The target was the bacterial transcription antitermination protein NusG, with the sequence MARQINTGERNWYAIHTYAGYEDNVARNLKQRIQSLAKEDKIFNVIVPKEKKIKIRGGKRETIEEKIYPGYVLVEMIVTDDSWYVVRNTPSVTGFIGAGTIPTPLSKEEVDSLMKRMGWSV

The starting minibinder had the sequence SRPPTAAEGIRRLMRILRRLERAQARGASRAEIDRLRAEGRRILRRLSEAIDREPVSGPDFALNFHRFLVLSAQIKAGKVDFAALLRQYNSFQ

In silico complex, binder last:
């Protein structure tokens, strides 16, 4: 086998989208997960955004800015079926990976993104 | 003494990956391949630290992070395919 897929192993992956379509992809993928009954393989879909506090007229306001334009993060177990669901979501161009095989994000890469999204205090 | 920038780390890692592909293509020894991979992992760790220091609001962060993930994937691979790397490396905007 060219790659022993850690079938059964749950990891985070980065998927590339057309710029500006990240939120549309996330919504469409979440809908497809439900309609195709893939909740047991595809667990989270996140558009990486940073929360920022902006002072406007003496008031604190929270805004969200995209950290990683053109990308959506997906936590999933990769199988032929789950891969197909993600890959064929409109405006998805592919997974980050070596060749055609998706490469999971390392723990360090995930932790760095989560920290930047404001999950650490 | 200044820590390397993300751009410097990306360039260094690209060079190591090219050397690794060439070594693999000529059938280099396991020891040479292992040494190149170890050097690549050290550079990748320093690049990760440099990425963590970059301001998120800058236009370079997303590009540098994209390149970091693409290069990281190639370091993890059993065999480097530099043509496939460049296609993904250059696909960002």
């Amino acid at each position: 086998m060219a790659r022993q897929i850690n079938t059964g192993e749950r990891n985070w992956y980065a998927i590339h989208t057309y710029a500006g379509y990240e939120d549309n992809v996330a919504r469409n993928l979440k809908q497809r997960i439900q309609s195709l009954a893939k909740e047991d393989k595809i667990f989270n879909v996140i558009v990486p955004k940073e929360k920022k506090i902006k002072i406007r007229g003496g008031k604190r306001e929270t805004i969200e800015e995209k950290i990683y334009p053109g990308y959506v993060l997906v936590e999933m177990i990769v199988t032929d079926d789950s891969w197909y669901v993600v890959r064929n979501t409109p405006s998805v161009t592919g997974f980050i990976g070596a060749g055609t095989i998706p490469t999971p994000l390392s723990k360090e890469e995930v932790d760095s993104l989560m920290k930047r999204m404001g999950w650490s205090v | 003494s200044r820590p390397p920038t993300a751009a410097e780390g990306i360039r260094r890692l690209m060079r190591i990956l090219r050397r690794l592909e060439r070594a693999q293509a000529r059938g280099a020894s396991r020891a040479e391949i292992d040494r190149l991979r170890a050097e690549g992992r050290r550079i990748l760790r320093r690049l990760s630290e440099a990425i963590d220091r970059e301001p998120v609001s800058g236009p370079d962060f997303a590009l540098n992070f994209h390149r970091f993930l693409v290069l990281s994937a190639q370091i993890k691979a059993g065999k480097v395919d530099f043509a496939a790397l460049l296609r993904q490396y250059n696909s960002f905007q």

All structures and changes in binding described here were computed, not measured.

The first variant, S57→Q + F68→H + L69→P, came out far behind the starting design in the prediction, and no reliable complex was obtained. In the binder's third helix, L69 had rested against target Y68, L105 and E109, and F68 against that same glutamate, while loop residue S57 only grazed target K52. Proline probably disrupted this helix, although its effect was not isolated. The starting design remained the baseline.

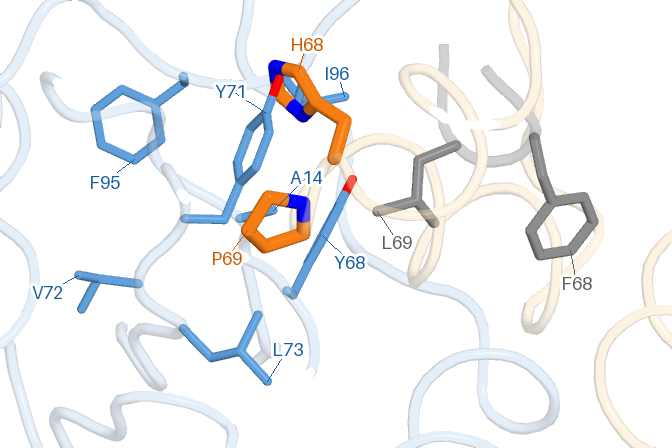
L69→P + F68→H overlaid on the earlier pose near target A14, Y68, Y71 and I96, with old side chains gray, new ones orange and target residues blue. In every panel, a dashed line is a polar contact in that particular model; the description keeps to bonds found in a majority of the models.

S48→A + V56→Q + V70→H was predicted to be strongly deleterious. Binder V56, in a loop, had nestled against target E50, I67 and R116, whereas the helical binder residues S48 and V70 scarcely reached the target. A long polar side chain may have fitted poorly in place of the valine, but the variant's placement was too uncertain to show this.

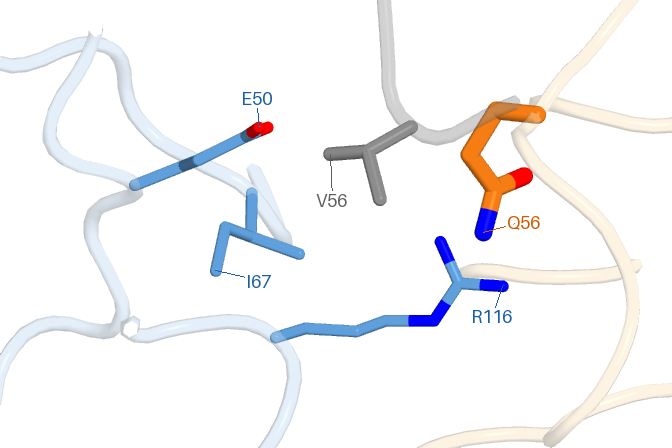
V56→Q superimposed on the earlier pose, beside target E50, I67 and R116.

Predicted affinity was much lower with I51→T + F65→L. Binder I51, in the second helix, had made a backbone hydrogen bond to target R116, and binder F65, in the third, had lain against target Y68 and L113. Both changes reduced nonpolar bulk, and the aromatic ring may have been particularly missed, though no dependable structure was available for comparison.

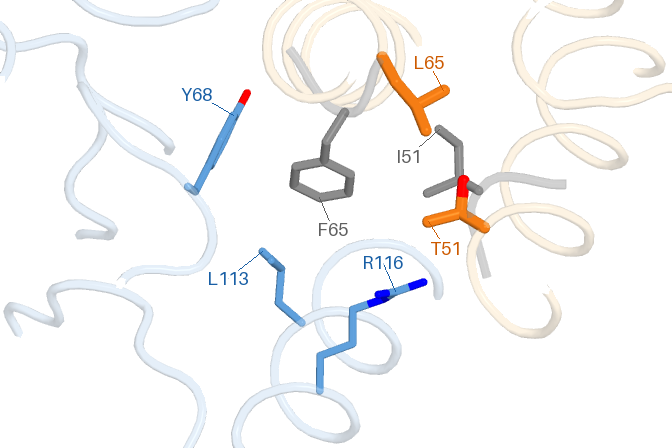
F65→L + I51→T placed on the earlier pose, with target Y68, L113 and R116.

For S48→K + V56→W + A62→V, the predicted effect was strongly negative, and the binding mode was unresolved. Binder A62, in the third helix, had sat directly against target P69. Enlarging it, or placing tryptophan where binder V56 met target E50, I67 and R116, could have crowded the interface. The lysine could not be judged separately.

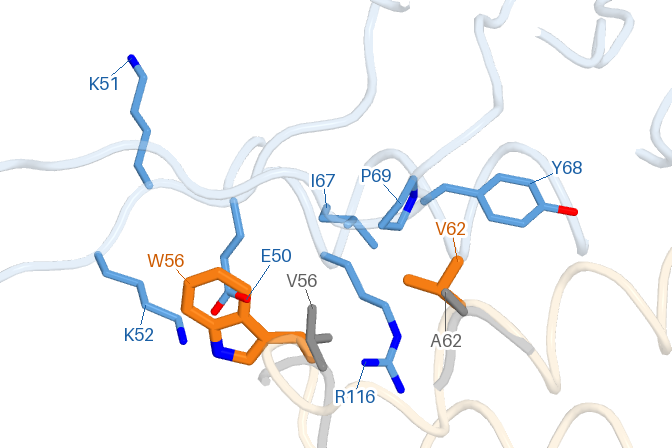
V56→W + A62→V overlaid on the earlier pose near target E50, I67, P69 and R116.

A73→L + Q74→I + F92→Y fell far behind the baseline in the prediction. Binder A73, in the third helix, had fitted against target G97 and T103, while the other two positions made only glancing contact. Such a close approach may have left no room for leucine, but the new contacts could not be assigned reliably.

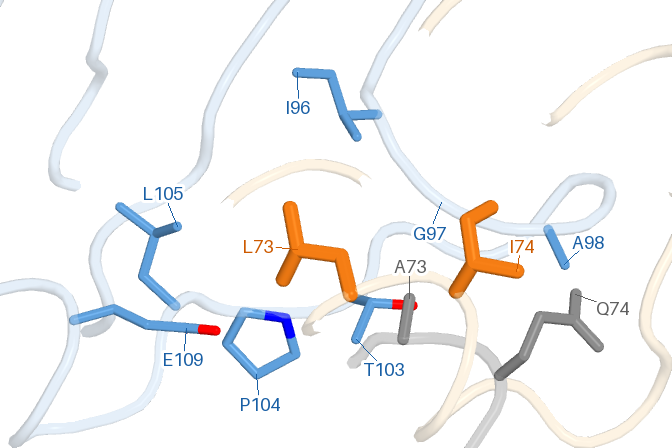
A73→L + Q74→I beside target G97, A98 and T103.

The variant L13→V + A38→R + S48→E had lower predicted affinity and no well-defined placement. Binder L13 and A38, in the first and second helices, had lacked persistent target contacts, so any effect there was presumably indirect. Binder position 48 lay near target E108 and E109, which might have repelled an added negative charge.

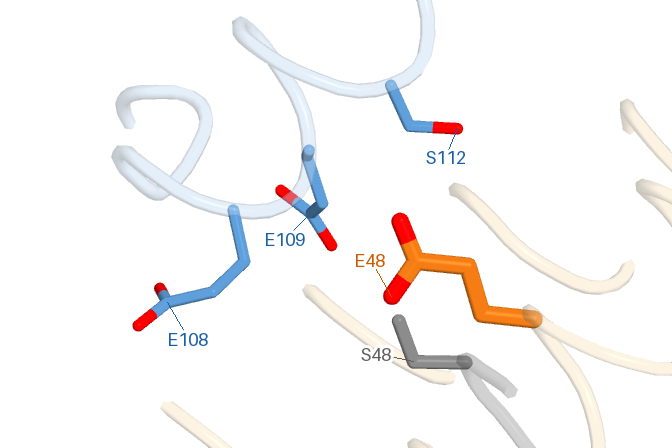
S48→E with target E108, E109 and S112.

F65→W + Q88→M + F92→I was predicted to be deleterious. Binder Q88, in the fourth helix, had hydrogen-bonded to the backbone of target F95 and touched target I96, and methionine lacks the amide for such a bond. Tryptophan may also have been too large beside target Y68 and L113. Without a trustworthy complex, neither explanation could be separated from the loss of the binder's peripheral F92.

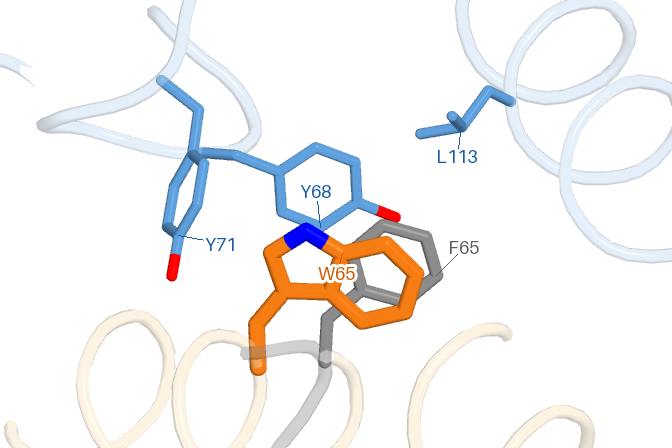
F65→W near target Y68, Y71 and L113.

The predicted effect of I51→V + A77→L was negative. The earlier contacts offered little explanation: binder I51 had bonded to target R116 through its backbone, which valine retains, and binder loop residue A77 had only brushed target A98. The variant's own contacts remained uncertain.

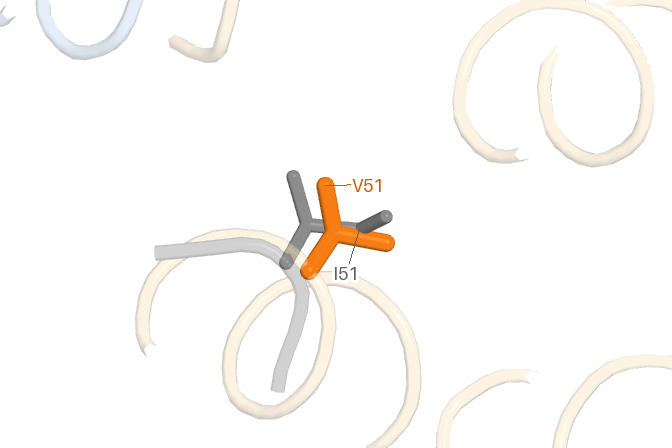
I51→V superimposed on the earlier pose, with no target residue near enough to draw.

With R53→V + F68→Q, predicted affinity dropped sharply, and no convincing complex emerged. Binder R53, in the second helix, had hardly touched target R116, but binder F68 had leaned on target E109. A ring can cover the nonpolar stem of a glutamate, which glutamine may have done less well. Valine is also less favorable than arginine in a helix.

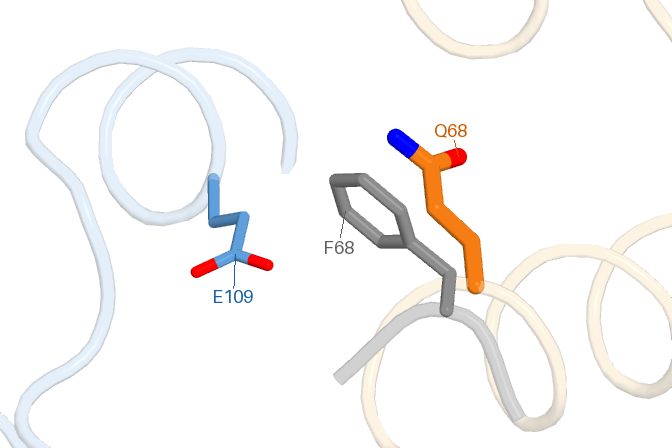
F68→Q beside target E109.

R22→E + V56→S + Q74→W came out ahead in the prediction and became the baseline. At binder position 56, serine exchanged the valine's packing for a hydrogen bond to target E50. In the third helix, W74 lay against target A98 and G99, a loop that glutamine had scarcely reached and whose small residues can accommodate a flat ring. Either gain might have outweighed the lost bond between binder Q88 and target F95. Binder E22, in the first helix, made no lasting target contact.

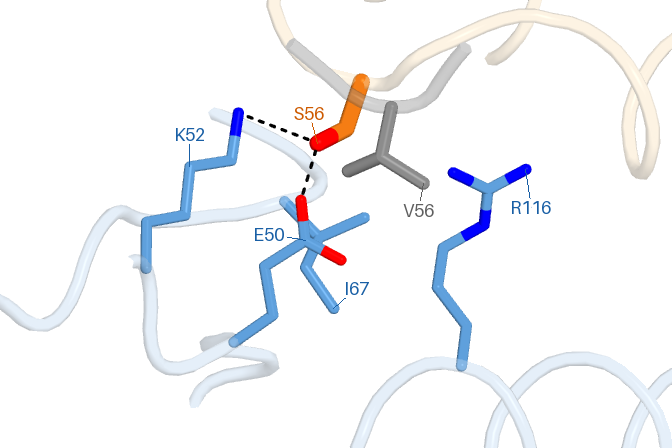
V56→S among target E50, K52, I67 and R116.

On this background, D52→Y + F65→A + A73→N was predicted to be highly deleterious. It removed the second-helix carboxylate that had bonded to target S112, stripped away the ring that had met target Y68 and L113, and enlarged the alanine facing target G97 and T103. Each was a plausible cost, but the modelled complex was too uncertain to distinguish among them.

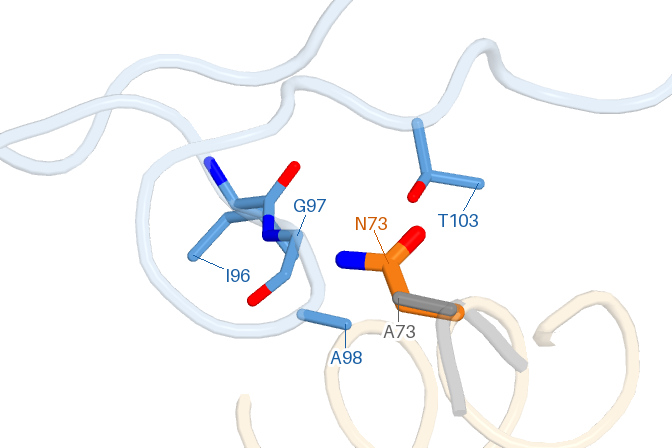
A73→N near target I96, G97, A98 and T103.

Predicted affinity was much higher with I16→L + S48→K + F68→Y, and all three changes were carried forward. Binder S48 had made no stable contact in the baseline, whereas lysine extended along target E108 and E109 and hydrogen-bonded to target S112, bringing positive charge to an acidic helix. Binder Y68 preserved the ring contact with target E109 and added a hydrogen bond to it. Binder L16, in the first helix, remained out of contact, so the two interface changes were the likelier contributors. The same lysine had appeared with V56→W + A62→V, suggesting that those companions accounted for that earlier setback.

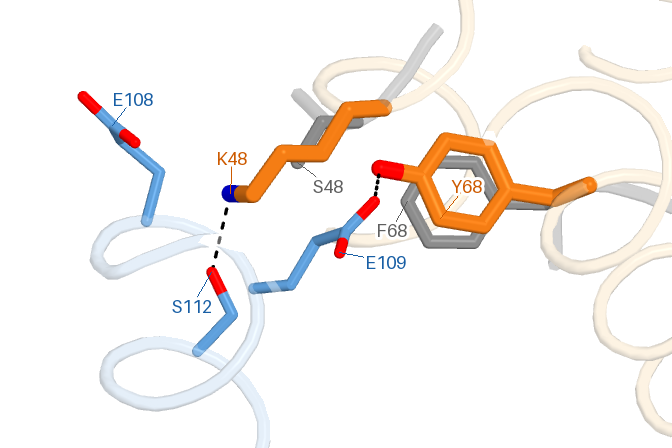
S48→K + F68→Y with target E108, E109 and S112.

D52→M + F61→T was predicted to be beneficial and gave the next baseline. Methionine gave up the aspartate's hydrogen bond to target S112 but settled against S112 and L113, keeping the backbone bond to target R116. In the third helix, threonine retained contact with target Y68 while losing the phenylalanine's contacts with target I67 and R116.

Neighboring residues adjusted as well. Binder I51 lost its bond to target R116 and met target Y68, binder L69 reached target A14, and the packing of binder K48 shifted from target E108 to S112. A more nonpolar position 52 and a smaller position 61 may together have let the helices seat more closely.

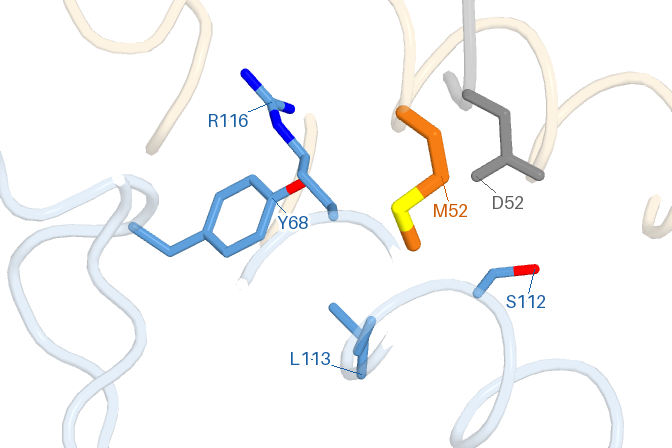
D52→M beside target Y68, S112, L113 and R116.

M52→D + S56→A + Q88→A came out behind in the prediction. The restored aspartate formed a salt bridge with target R116 and a hydrogen bond to target Y68, but no longer covered target S112 and L113. Binder A56 touched target I67 instead of bonding to E50, and binder A88 lost the bond that glutamine had by then formed with the backbone of target G97. Binder K48 also traded its packing on target E109 and S112 for a bond to target Y68. The new polar contacts apparently did not repay these losses.

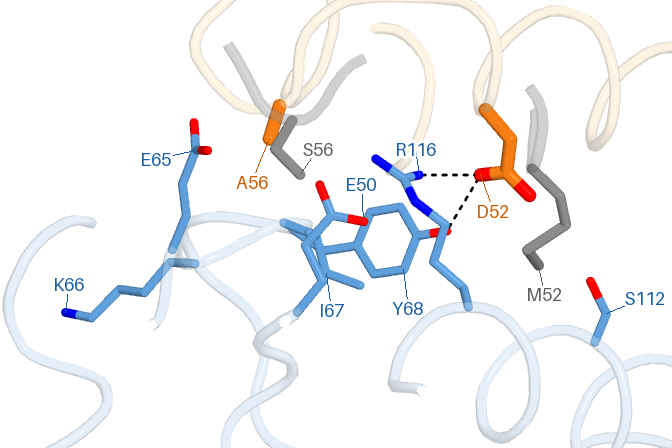
S56→A + M52→D near target E50, I67, Y68, S112 and R116.

I43→V + W74→Y + Q88→R was predicted to be roughly neutral and was not retained. Tyrosine rested on target A98 as tryptophan had, and arginine bonded to the target backbone at F95 in place of G97. Binder position 43, in the second helix, stayed out of contact. Both interface positions seemed to tolerate a replacement that did similar work, although offsetting effects could not be excluded.

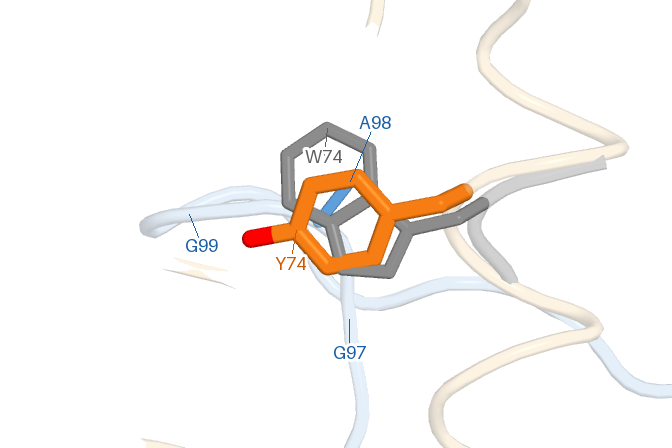
W74→Y alongside target G97, A98 and G99.

The predicted effect of Y68→V + L69→Y + W74→T was large and negative. Binder L69 had occupied a nonpolar patch formed by target A14, Y71 and I96. Tyrosine there lost contact with Y71 but reached target T103 and L105 and hydrogen-bonded to the backbones of A14 and T103. Meanwhile, binder V68 no longer engaged target E109, binder T74 no longer engaged target A98, and binder K48 left target S112 for a salt bridge with E109. Losing both flanking aromatics may have cost more than the added bonds supplied.

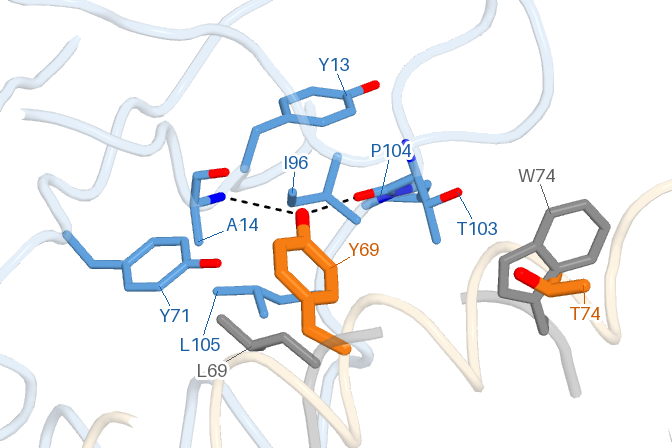
L69→Y + W74→T with target A14, Y71, I96, T103 and L105.

T61→F + I75→M had far lower predicted affinity than the baseline. The restored phenylalanine contacted target R116 rather than target Y68, and binder K48 withdrew from target E109 and S112 toward E108, losing its hydrogen bond. Binder position 75, in the third helix, had no persistent target contact with either side chain. This supported the inference that a small residue at 61 helped the neighboring helix seat, although an internal effect of M75 remained possible.

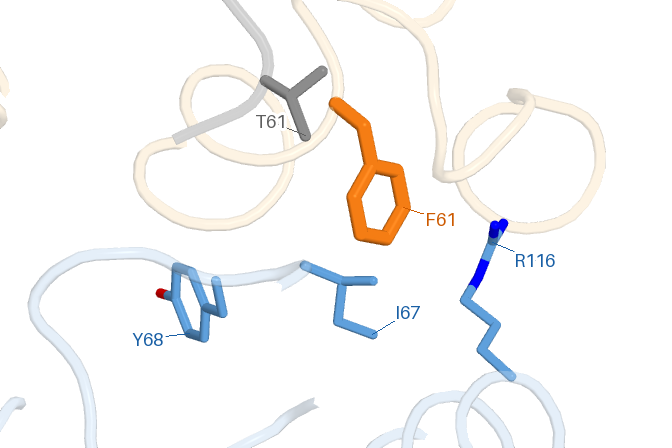
T61→F near target I67, Y68 and R116.

E54→N + L69→I + A77→R came out far behind in the prediction and could not be placed with confidence. Binder loop residue E54 had bonded to target R116 through its backbone, and A77 had been marginal to the interface. Isoleucine branches closer to the backbone than leucine and may have fitted poorly against target A14, Y71 and I96, but the two changes in charge could also have mattered.

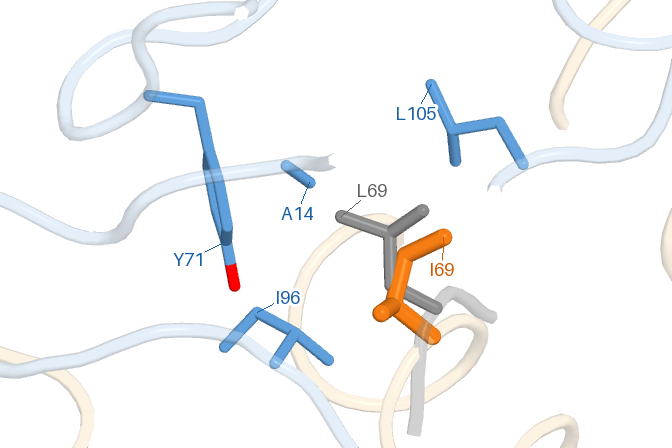
L69→I among target A14, Y71, I96 and L105.

The best design overall therefore carried I16→L + R22→E + S48→K + D52→M + V56→S + F61→T + F68→Y + Q74→W. It came out far ahead of the start in the prediction, with a confidently modelled interface, and its sequence was SRPPTAAEGIRRLMRLLRRLEEAQARGASRAEIDRLRAEGRRILRRLKEAIMREPSSGPDTALNFHRYLVLSAWIKAGKVDFAALLRQYNSFQ

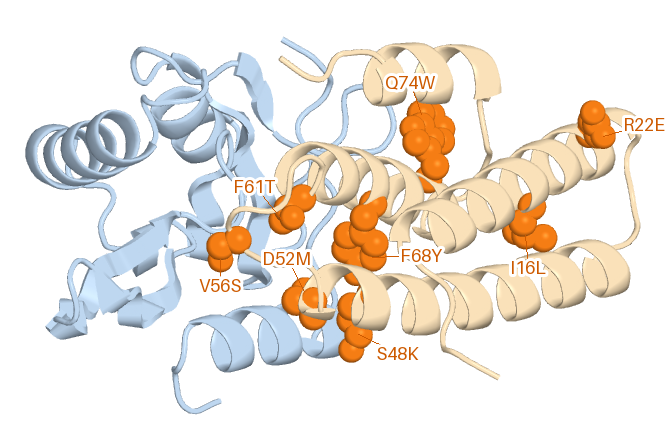
The whole final complex, with the target pale blue, the binder pale orange and side chains that differ from the start as orange spheres.

Taken together, the predictions favored a binder whose third helix laid F65 and L69 across the surface formed by target A14, Y68, Y71, I96 and L113, with binder H66 bonded to target Y71. Small binder residues suited the close approaches: T61 at target Y68, A62 at target P69, and A73 at target G97 and T103. An aromatic side chain at binder position 74 covered target A98. Around target E109, the preferred side chains were positive or able to donate hydrogen bonds, as supplied by binder K48, Y68, S72 and K76, while the nonpolar binder residues I51 and M52 extended the packing. At the edges, binder S56 bonded to target E50, binder Q88 to the target backbone, and the binder backbone at 52 and 54 to target R116.

The predictions disfavored variants that replaced binder F65 or L69, enlarged positions 61, 62 or 73, put an acid at 48, or had neither phenylalanine nor tyrosine at 68. Because changes were always made in combination, these preferences remained inferences, and added hydrogen bonds or salt bridges did not ensure higher predicted affinity when packing was lost elsewhere.